Mutations in a nanobody designed against an aldolase

The target was an aldolase from Alphaproteobacteria: MTTFDKREQGFEAKFAHDEELMFKAAARSNKLLGLWAAGELGLSGDAAAAYATKLVTDGLANQTMDETINKVSSDLAEKGISREQIAQKMQECLHQALGQLEVASRQA

The starting nanobody, numbered sequentially along its chain, was: QLQLVESGGGLVQAGGSMRLSCAASGSIFLLVMGWHRQAPGKQRELVAAISSLRTAEDDSVKGRFTISRDNTKNTVYLQMNSLKVEDTAVYYCARLSYLPGRKDYWGQGTQVTVSS

Predicted starting complex, target first:
């Protein structure tokens, strides 16, 4: 079943673009969050990069933002960092990711 | 899985107003959300959509209906003003996807009945 008829074609184009941008922002945000979390775990070098890459690849598969926050919260449970603090950090990472994507768009 | 629950429907006289709510079980910040409606004997049609970047309402309801959301409550709203009998339908909240491999999620619907 299609979710649109012919009158809805303008909706489709605009919201397809928005969904693509938010998908890219989420992937970049997961990388930023992963690097931060790896630092909190005491990881460095290749181990930190691997941790961050796994958050990105899991998010590309079928992860929601809540699943990412849950994963990082579980990993940081012993560090005294609350789920709420991690959710806030994720929002900061999303803001940063959207800003980075805006710069890339201008240079294209 | 994302669960969507609509509320706020009911009976209203033509010319009246009503606000529908859609509570999501998880974050909607990254999602495209929408309201659809299905009148008896008709196909389900998109009424309005919202993302973090924009809103849009179908031409048949523009100026009368407004979609909005509250990301902190993971809730989407549909404000319906100047209701007409032809607005009578079951209204469904949906998470919509326009990317390959992603699935739409639907609520169970809430009935809106507009009497003359």
């Amino acid at each position: 079943m299609t979710t649109f008829d012919k009158r809805e074609q303008g909706f489709e184009a605009k919201f397809a673009h928005d969904e693509e941008l938010m998908f890219k922002a989420a992937a970049r945000s997961n990388k930023l969050l992963g690097l931060w979390a790896a630092g909190e775990l005491g990881l460095s070098g290749d181990a930190a990069a691997a941790y961050a890459t796994k958050l990105v690849t899991d998010g590309l598969a079928n992860q929601t933002m809540d699943e990412t926050i849950n994963k990082v919260s579980s990993d940081l449970a012993e560090k005294g960092i609350s789920r709420e603090q991690i959710a806030q950090k994720m929002q900061e990472c999303l803001h940063q990711a959207l800003g980075q994507l805006e710069v890339a768009s201008r240079q294209a | 899985q994302l669960q969507l629950v609509e509320s706020g429907g009911g009976l209203v006289q033509a010319g009246g107003s009503m606000r529908l709510s859609c509570a999501a079980s998880g974050s909607i910040f990254l999602l495209v959300m929408g309201w659809h409606r299905q009148a008896p004997g008709k196909q389900r049609e998109l009424v309005a959509a919202i993302s973090s970047l924009r809103t849009a309402e179908d031409d048949s309801v523009k100026g009368r209906f407004t979609i909005s959301r509250d990301n902190t409550k993971n809730t989407v709203y549909l404000q319906m003003n100047s209701l007409k009998v032809e607005d009578t339908a079951v209204y469904y909240c949906a998470r919509l996807s326009y990317l390959p491999g992603r699935k739409d999620y639907w609520g169970q619907g809430t009935q809106v009945t507009v009497s003359s």

Every structure and binding outcome here was computed, and none was measured.

The first design combined L96N, Y98F and L99H. The binder's Leu96 grazed the target, Tyr98 lay against target Phe4, Glu12, Phe15 and Ala16, and Leu99 against Glu19, Glu20 and Phe23. For this binder, the mutations were predicted to be about binding-neutral, and the starting sequence remained the baseline. Phe98 lost Phe4 and His99 lost the leucine's packing, but both kept their backbone hydrogen bonds to Glu19, which may explain the tolerance.

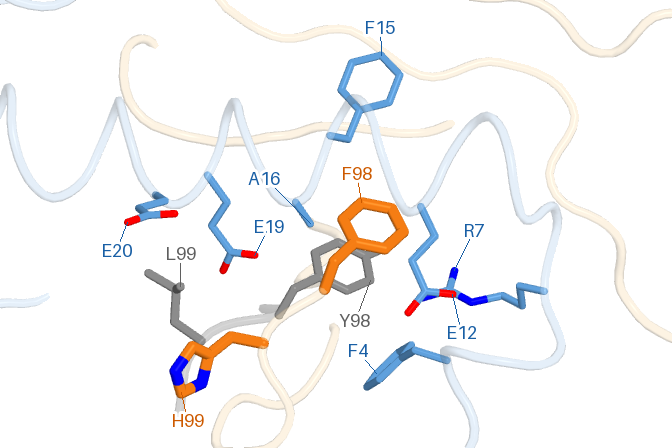
Y98F and L99H, with old side chains gray, new ones orange, and target residues including Phe15 and Glu19 blue. These views use one predicted model apiece and draw its polar contacts as dashes; the text counts only contacts that most of the models share.

The next design carried A49E, S51M and S52W. Ala49 had touched target Phe11 and Phe15, Ser51 had touched Phe15 and hydrogen-bonded to Asp18, and Ser52 had met Met22. Per the model, the combination probably lowered affinity, and it was dropped. Glu49 formed a salt bridge with target Arg7, and Met51 and Trp52 packed more widely. Losing the Asp18 hydrogen bond and placing a carboxylate against aromatic rings may have outweighed those gains.

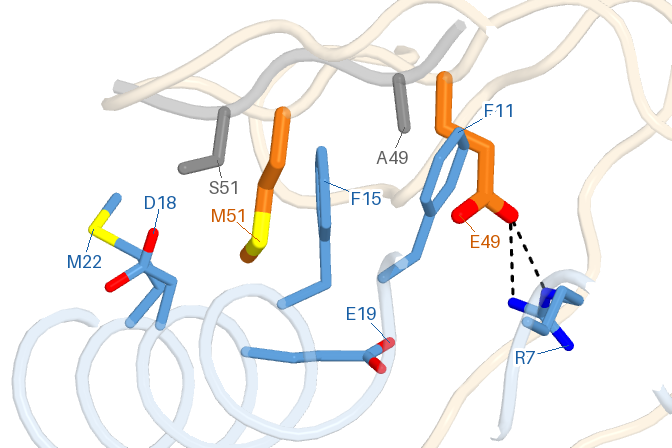
S51M and A49E beside target Arg7, Phe11, Phe15 and Asp18.

E57Y and D104N changed residues that only brushed target Phe11 and Thr3, respectively. This form of the binder was predicted to grip the target about as tightly, and the baseline stood. Neither new side chain made a substantial contact, consistent with peripheral positions.

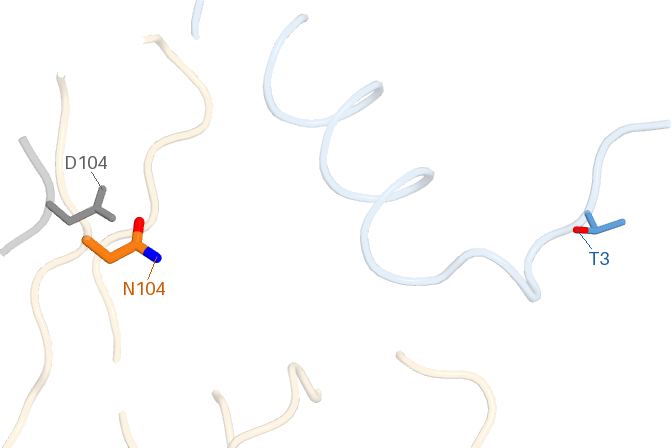
D104N near target Thr3.

V32K and S97N replaced a CDR1 valine resting on target Phe15 and Glu19 and a CDR3 serine hydrogen-bonded to Glu19. Predicted binding under these mutations was severely impaired, and they were discarded. No reliable pose emerged. Lysine might seem a good partner for glutamate, but its length and charge may not have suited the valine's partly aromatic site.

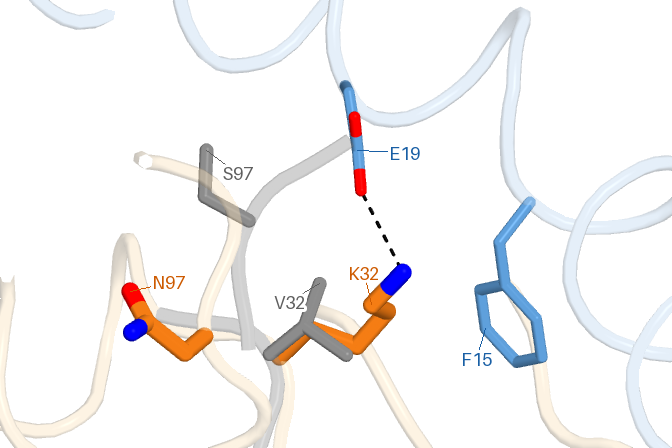
V32K and S97N with target Phe15 and Glu19.

S27H, A49F and L96V came next. Ser27 had no lasting contact, Ala49 touched target Phe11 and Phe15, and Leu96 skimmed the surface. As far as predicted binding went, the set was beneficial, and it became the baseline. The pose shifted, with His27 hydrogen-bonding to target Asp66 and packing against Met65, Ile69 and Ala87. Phe49 spanned target Phe11, Lys14, Phe15 and Asp18, while Val96 stayed marginal. A new polar anchor and fuller cover of the aromatic patch could both have contributed.

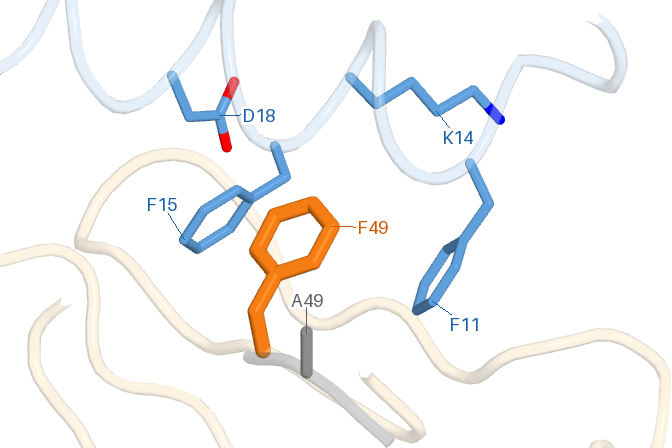
A49F against target Phe11, Lys14, Phe15 and Asp18.

Another design introduced F29Y, F49V and E57S. In the baseline, Phe29 lay against target Met65, Met90 and Gln91, Phe49 covered the aromatic patch, and Glu57 brushed Phe11. With these mutations, modelled binding weakened, and they were not kept. The pose moved again, Tyr29 settling on target Met22 and Leu94 while Val49 reached only Phe11 and Phe15. Several contacts reverted to those of the starting design, suggesting that the earlier rearrangement had been partly undone.

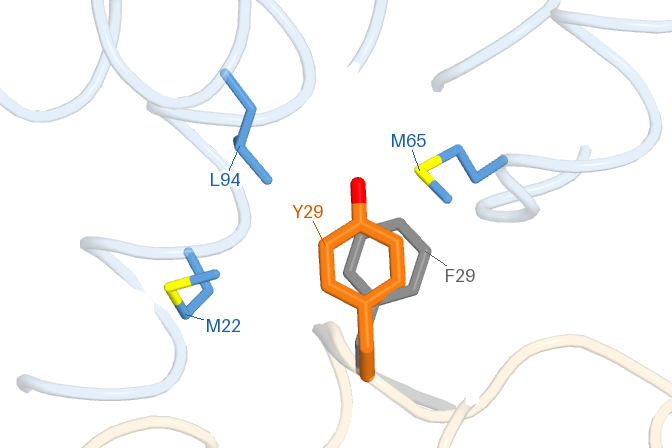
F29Y near target Met22, Met65 and Leu94, with the old binder laid onto the new pose.

F29V and Y98R altered that same phenylalanine and the CDR3 tyrosine lying on target Phe15 and Ala16. For this binder, the pair was predicted to help binding, and both were carried forward. Val29 touched target Leu94, while Arg98 made a salt bridge with Glu12 and a backbone hydrogen bond to Glu19. A cation plausibly suited this acidic helix face, although its effect could not be separated from the valine's.

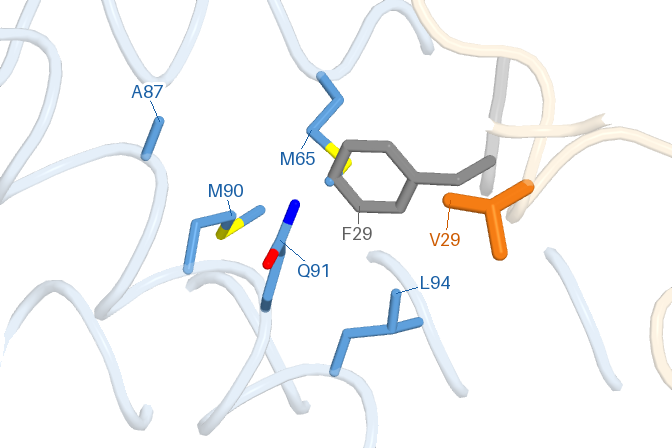
F29V among target Met65, Met90, Gln91 and Leu94.

V96I, S97T and L99R all fell in CDR3. Val96 scarcely reached the target, Ser97 hydrogen-bonded to its Glu19, and Leu99 leaned on Glu19 and Phe23. Per the model, the mutations probably did little to alter affinity, and the baseline stayed. Thr97 kept the hydrogen bond, and Arg99 kept the packing while adding a salt bridge to target Glu20. Any gain may have been offset by the loss of Arg98's backbone bond to Glu19.

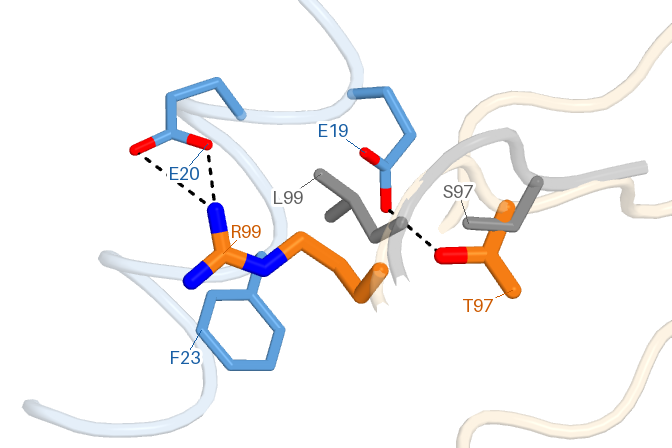
L99R and S97T with target Glu19, Glu20 and Phe23.

In CDR2, S51R, L53I and E57D replaced the serine bonded to target Asp18, a leucine touching Asp18 and Leu21, and a glutamate grazing Phe11. This form was predicted to grip the target far less tightly and was set aside. It could not be placed with confidence. Arginine crowding the serine's site was a plausible cause, since the other mutations were conservative.

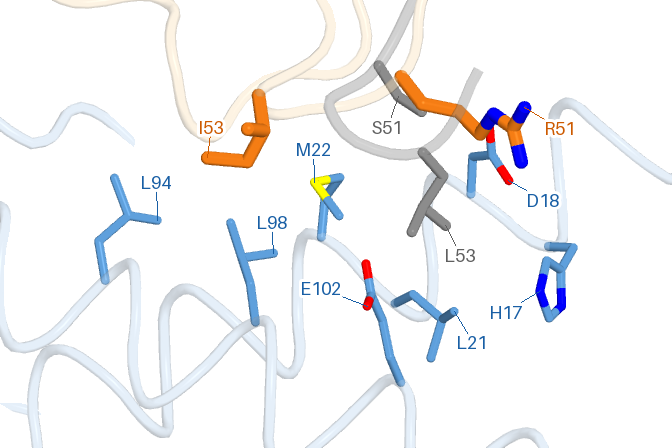
L53I and S51R near target Asp18, Leu21 and Met22, with the variant laid onto the earlier design's pose.

S51L, G101P and R102Y followed. Ser51 bonded to target Asp18, Gly101 had no persistent contact, and Arg102 rested on Phe23. Computed binding under these mutations was greatly impaired, and none was retained. There was no dependable pose to interpret. A leucine side chain cannot supply the serine's hydrogen bond, but proline could also have distorted CDR3.

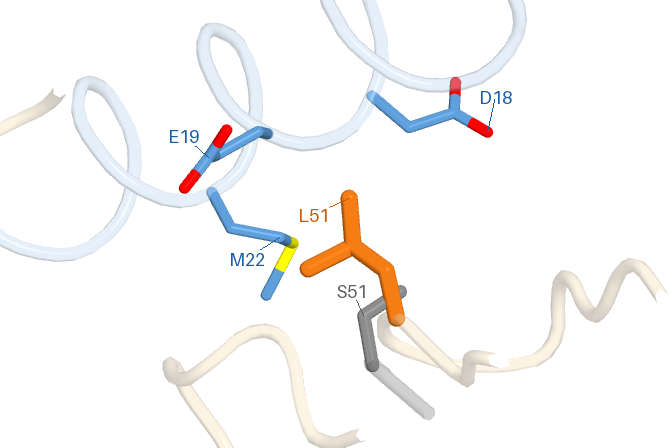
S51L beside target Asp18, Glu19 and Met22.

L53N and R54N exchanged the leucine on target Asp18 and Leu21 and an arginine that formed a salt bridge with Asp18 while close to Lys14. As far as predicted binding went, the pair was roughly neutral, leaving the baseline unchanged. Asn53 kept the packing and hydrogen-bonded to Asp18, whereas Asn54 nearly lost touch. The new bond and relief of repulsion from Lys14 may have compensated for the salt bridge.

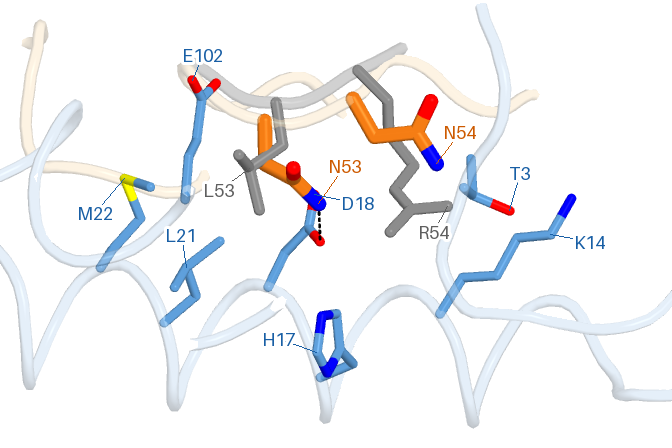
L53N and R54N near target Lys14, Asp18 and Leu21.

V32M, S97L and R98H surrounded target Glu19. Val32 packed against it and against Phe15, Asp18 and Met22, Ser97 and the Arg98 backbone hydrogen-bonded to it, and Arg98 also paired with Glu12. With these mutations, predicted binding weakened, and the baseline was kept. Met32 lost target Met22, and Leu97 touched Glu19 without bonding. His98 bonded to Glu19 but gave up the salt bridge. Replacing a hydroxyl with hydrocarbon beside a carboxylate was likely part of the cost.

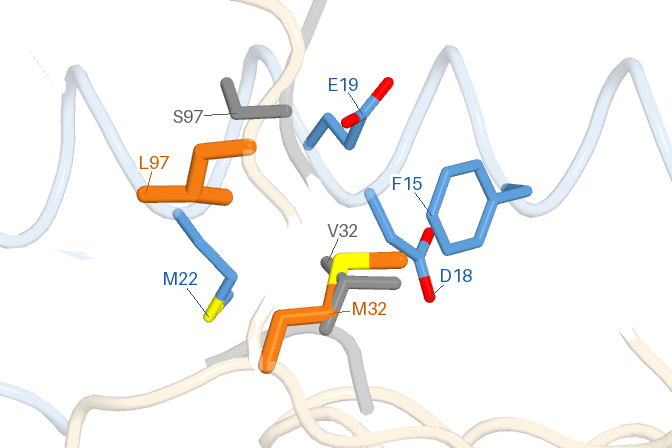
V32M and S97L with target Phe15, Asp18, Glu19 and Met22.

L30G, A56G and V96I were then combined. Leu30 had packed against target Ala25, Ala26 and Leu94, Ala56 against Phe11, and Val96 had brushed Phe15 and Glu19. For this binder, the mutations helped predicted binding and gave a new baseline. All three new residues made only glancing contact. Elsewhere, the binder's Leu2 reached target Thr64, Val29 reached Gln91, and Arg95 hydrogen-bonded to Gln63, while Arg54's charge no longer sat close to that of Lys14. Removing bulk may have let the binder settle more favorably.

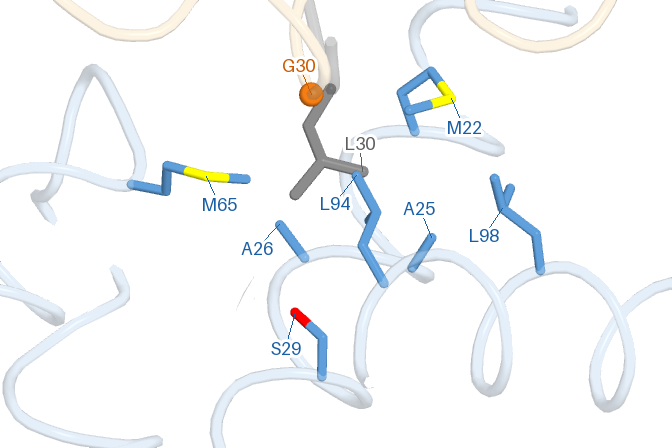
L30G near target Met22, Ala25, Ala26, Met65 and Leu94.

F49A and R98Y restored two starting residues. Phe49 covered target Phe11, Lys14 and Phe15, while Arg98 by now only skimmed that helix. Per the model, the pair probably lowered affinity, and it was not adopted. Tyr98 gained packing and hydrogen bonds to target Glu12 and Glu19, but Ala49 held only Phe15, and the binder's Val32 lost Asp18 and Met22. Thinner packing around the aromatic patch seemed the likelier cause.

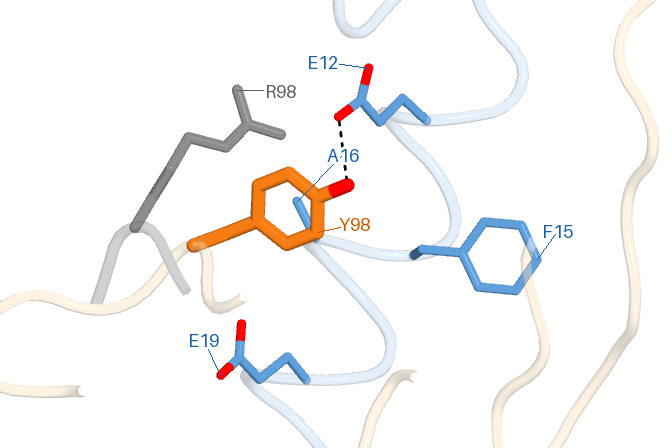
R98Y beside target Glu12, Phe15, Ala16 and Glu19.

I96K and K103N changed an isoleucine grazing target Phe15 and Glu19 and a lysine that lay against Gln63 with a backbone hydrogen bond. This form was predicted to grip the target less tightly and was dropped. The contacts were essentially unchanged and did not explain the result.

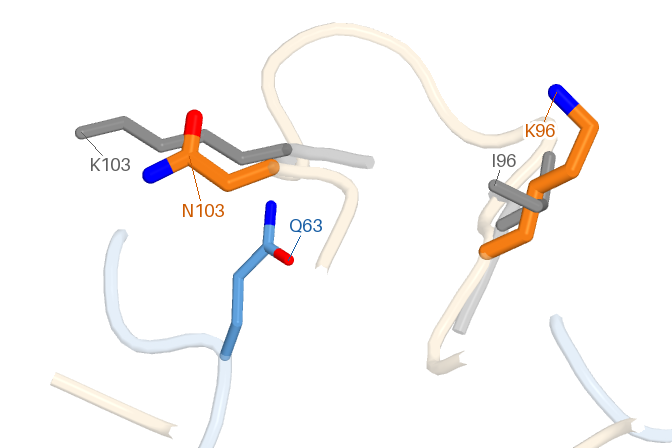
K103N and I96K, shown with target Gln63.

F49A was also paired with E57Y, replacing the ring on target Phe11, Lys14 and Phe15 and the glutamate at the edge of Phe11. Modelled binding under this pair was impaired, and the baseline stood. Tyr57 remained peripheral, Ala49 touched only Phe15, and Val32 again lost target Asp18 and Met22. The recurrence pointed to Phe49 as a support for neighboring contacts, although it was never mutated alone.

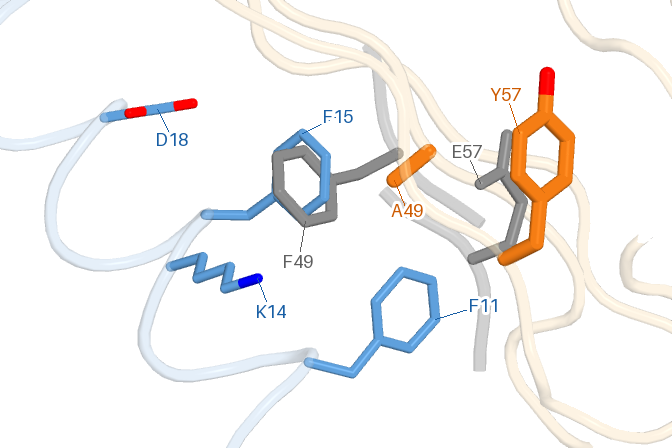
F49A and E57Y with target Phe11, Lys14, Phe15 and Asp18.

V29F and R98Y replaced the valine on target Met65, Gln91 and Leu94 and the arginine loosely touching Glu12 and its neighbors. With these mutations, predicted binding held about steady, and the baseline remained. Phe29 added target Ile69 and Met90, and Tyr98 lay on Phe15 and Ala16, but the binder's Leu2 lost Thr64. The opposite exchange had helped earlier, so these preferences apparently depended on the surrounding sequence and pose.

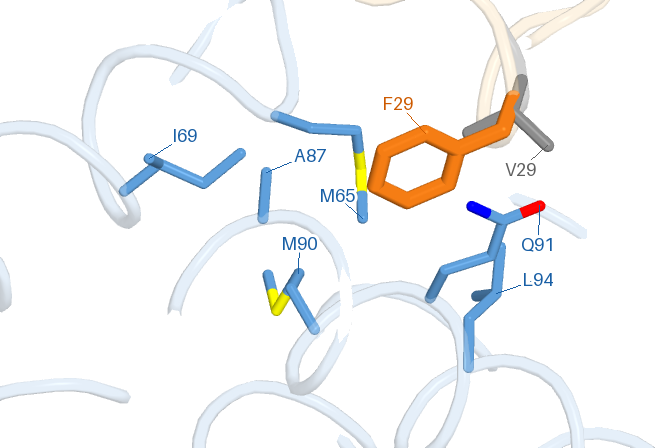
V29F among target Met65, Ile69, Met90, Gln91 and Leu94.

The best design overall carried S27H, F29V, L30G, A49F, A56G, L96I and Y98R. It had a confidently modelled interface and was predicted to bind far better than the starting nanobody.

Its sequence was: QLQLVESGGGLVQAGGSMRLSCAASGHIVGLVMGWHRQAPGKQRELVAFISSLRTGEDDSVKGRFTISRDNTKNTVYLQMNSLKVEDTAVYYCARISRLPGRKDYWGQGTQVTVSS

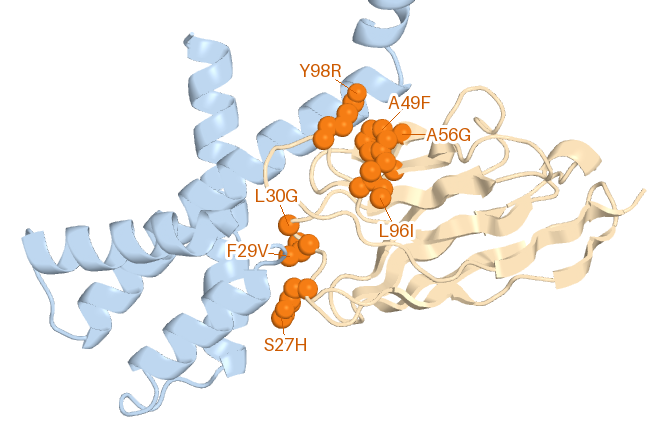
The final complex, with the target pale blue, the binder pale orange, and side chains that differ from the start as orange spheres.

The predictions favored a binder that covered the target's helix from Phe11 to Phe23 with nonpolar groups while giving its acids polar partners. That meant an aromatic ring at binder position 49 over Phe11 and Phe15, a compact valine at 32, and small hydroxyl side chains at 51 and 97 for Asp18 and Glu19. A second patch was engaged by the binder's His27, bonded to target Asp66, and by Arg95 and the CDR3 backbone, bonded to Gln63, with glycines at 30 and 56 perhaps easing the fit. Positions 29, 53, 54, 98 and 99 accepted different chemistries in some combinations. Because mutations always came in groups, the cautions are inferences, but the predictions disfavored shrinking Phe49, putting bulky residues at 51 or 97, lengthening Val32, and combining Lys96 with Asn103.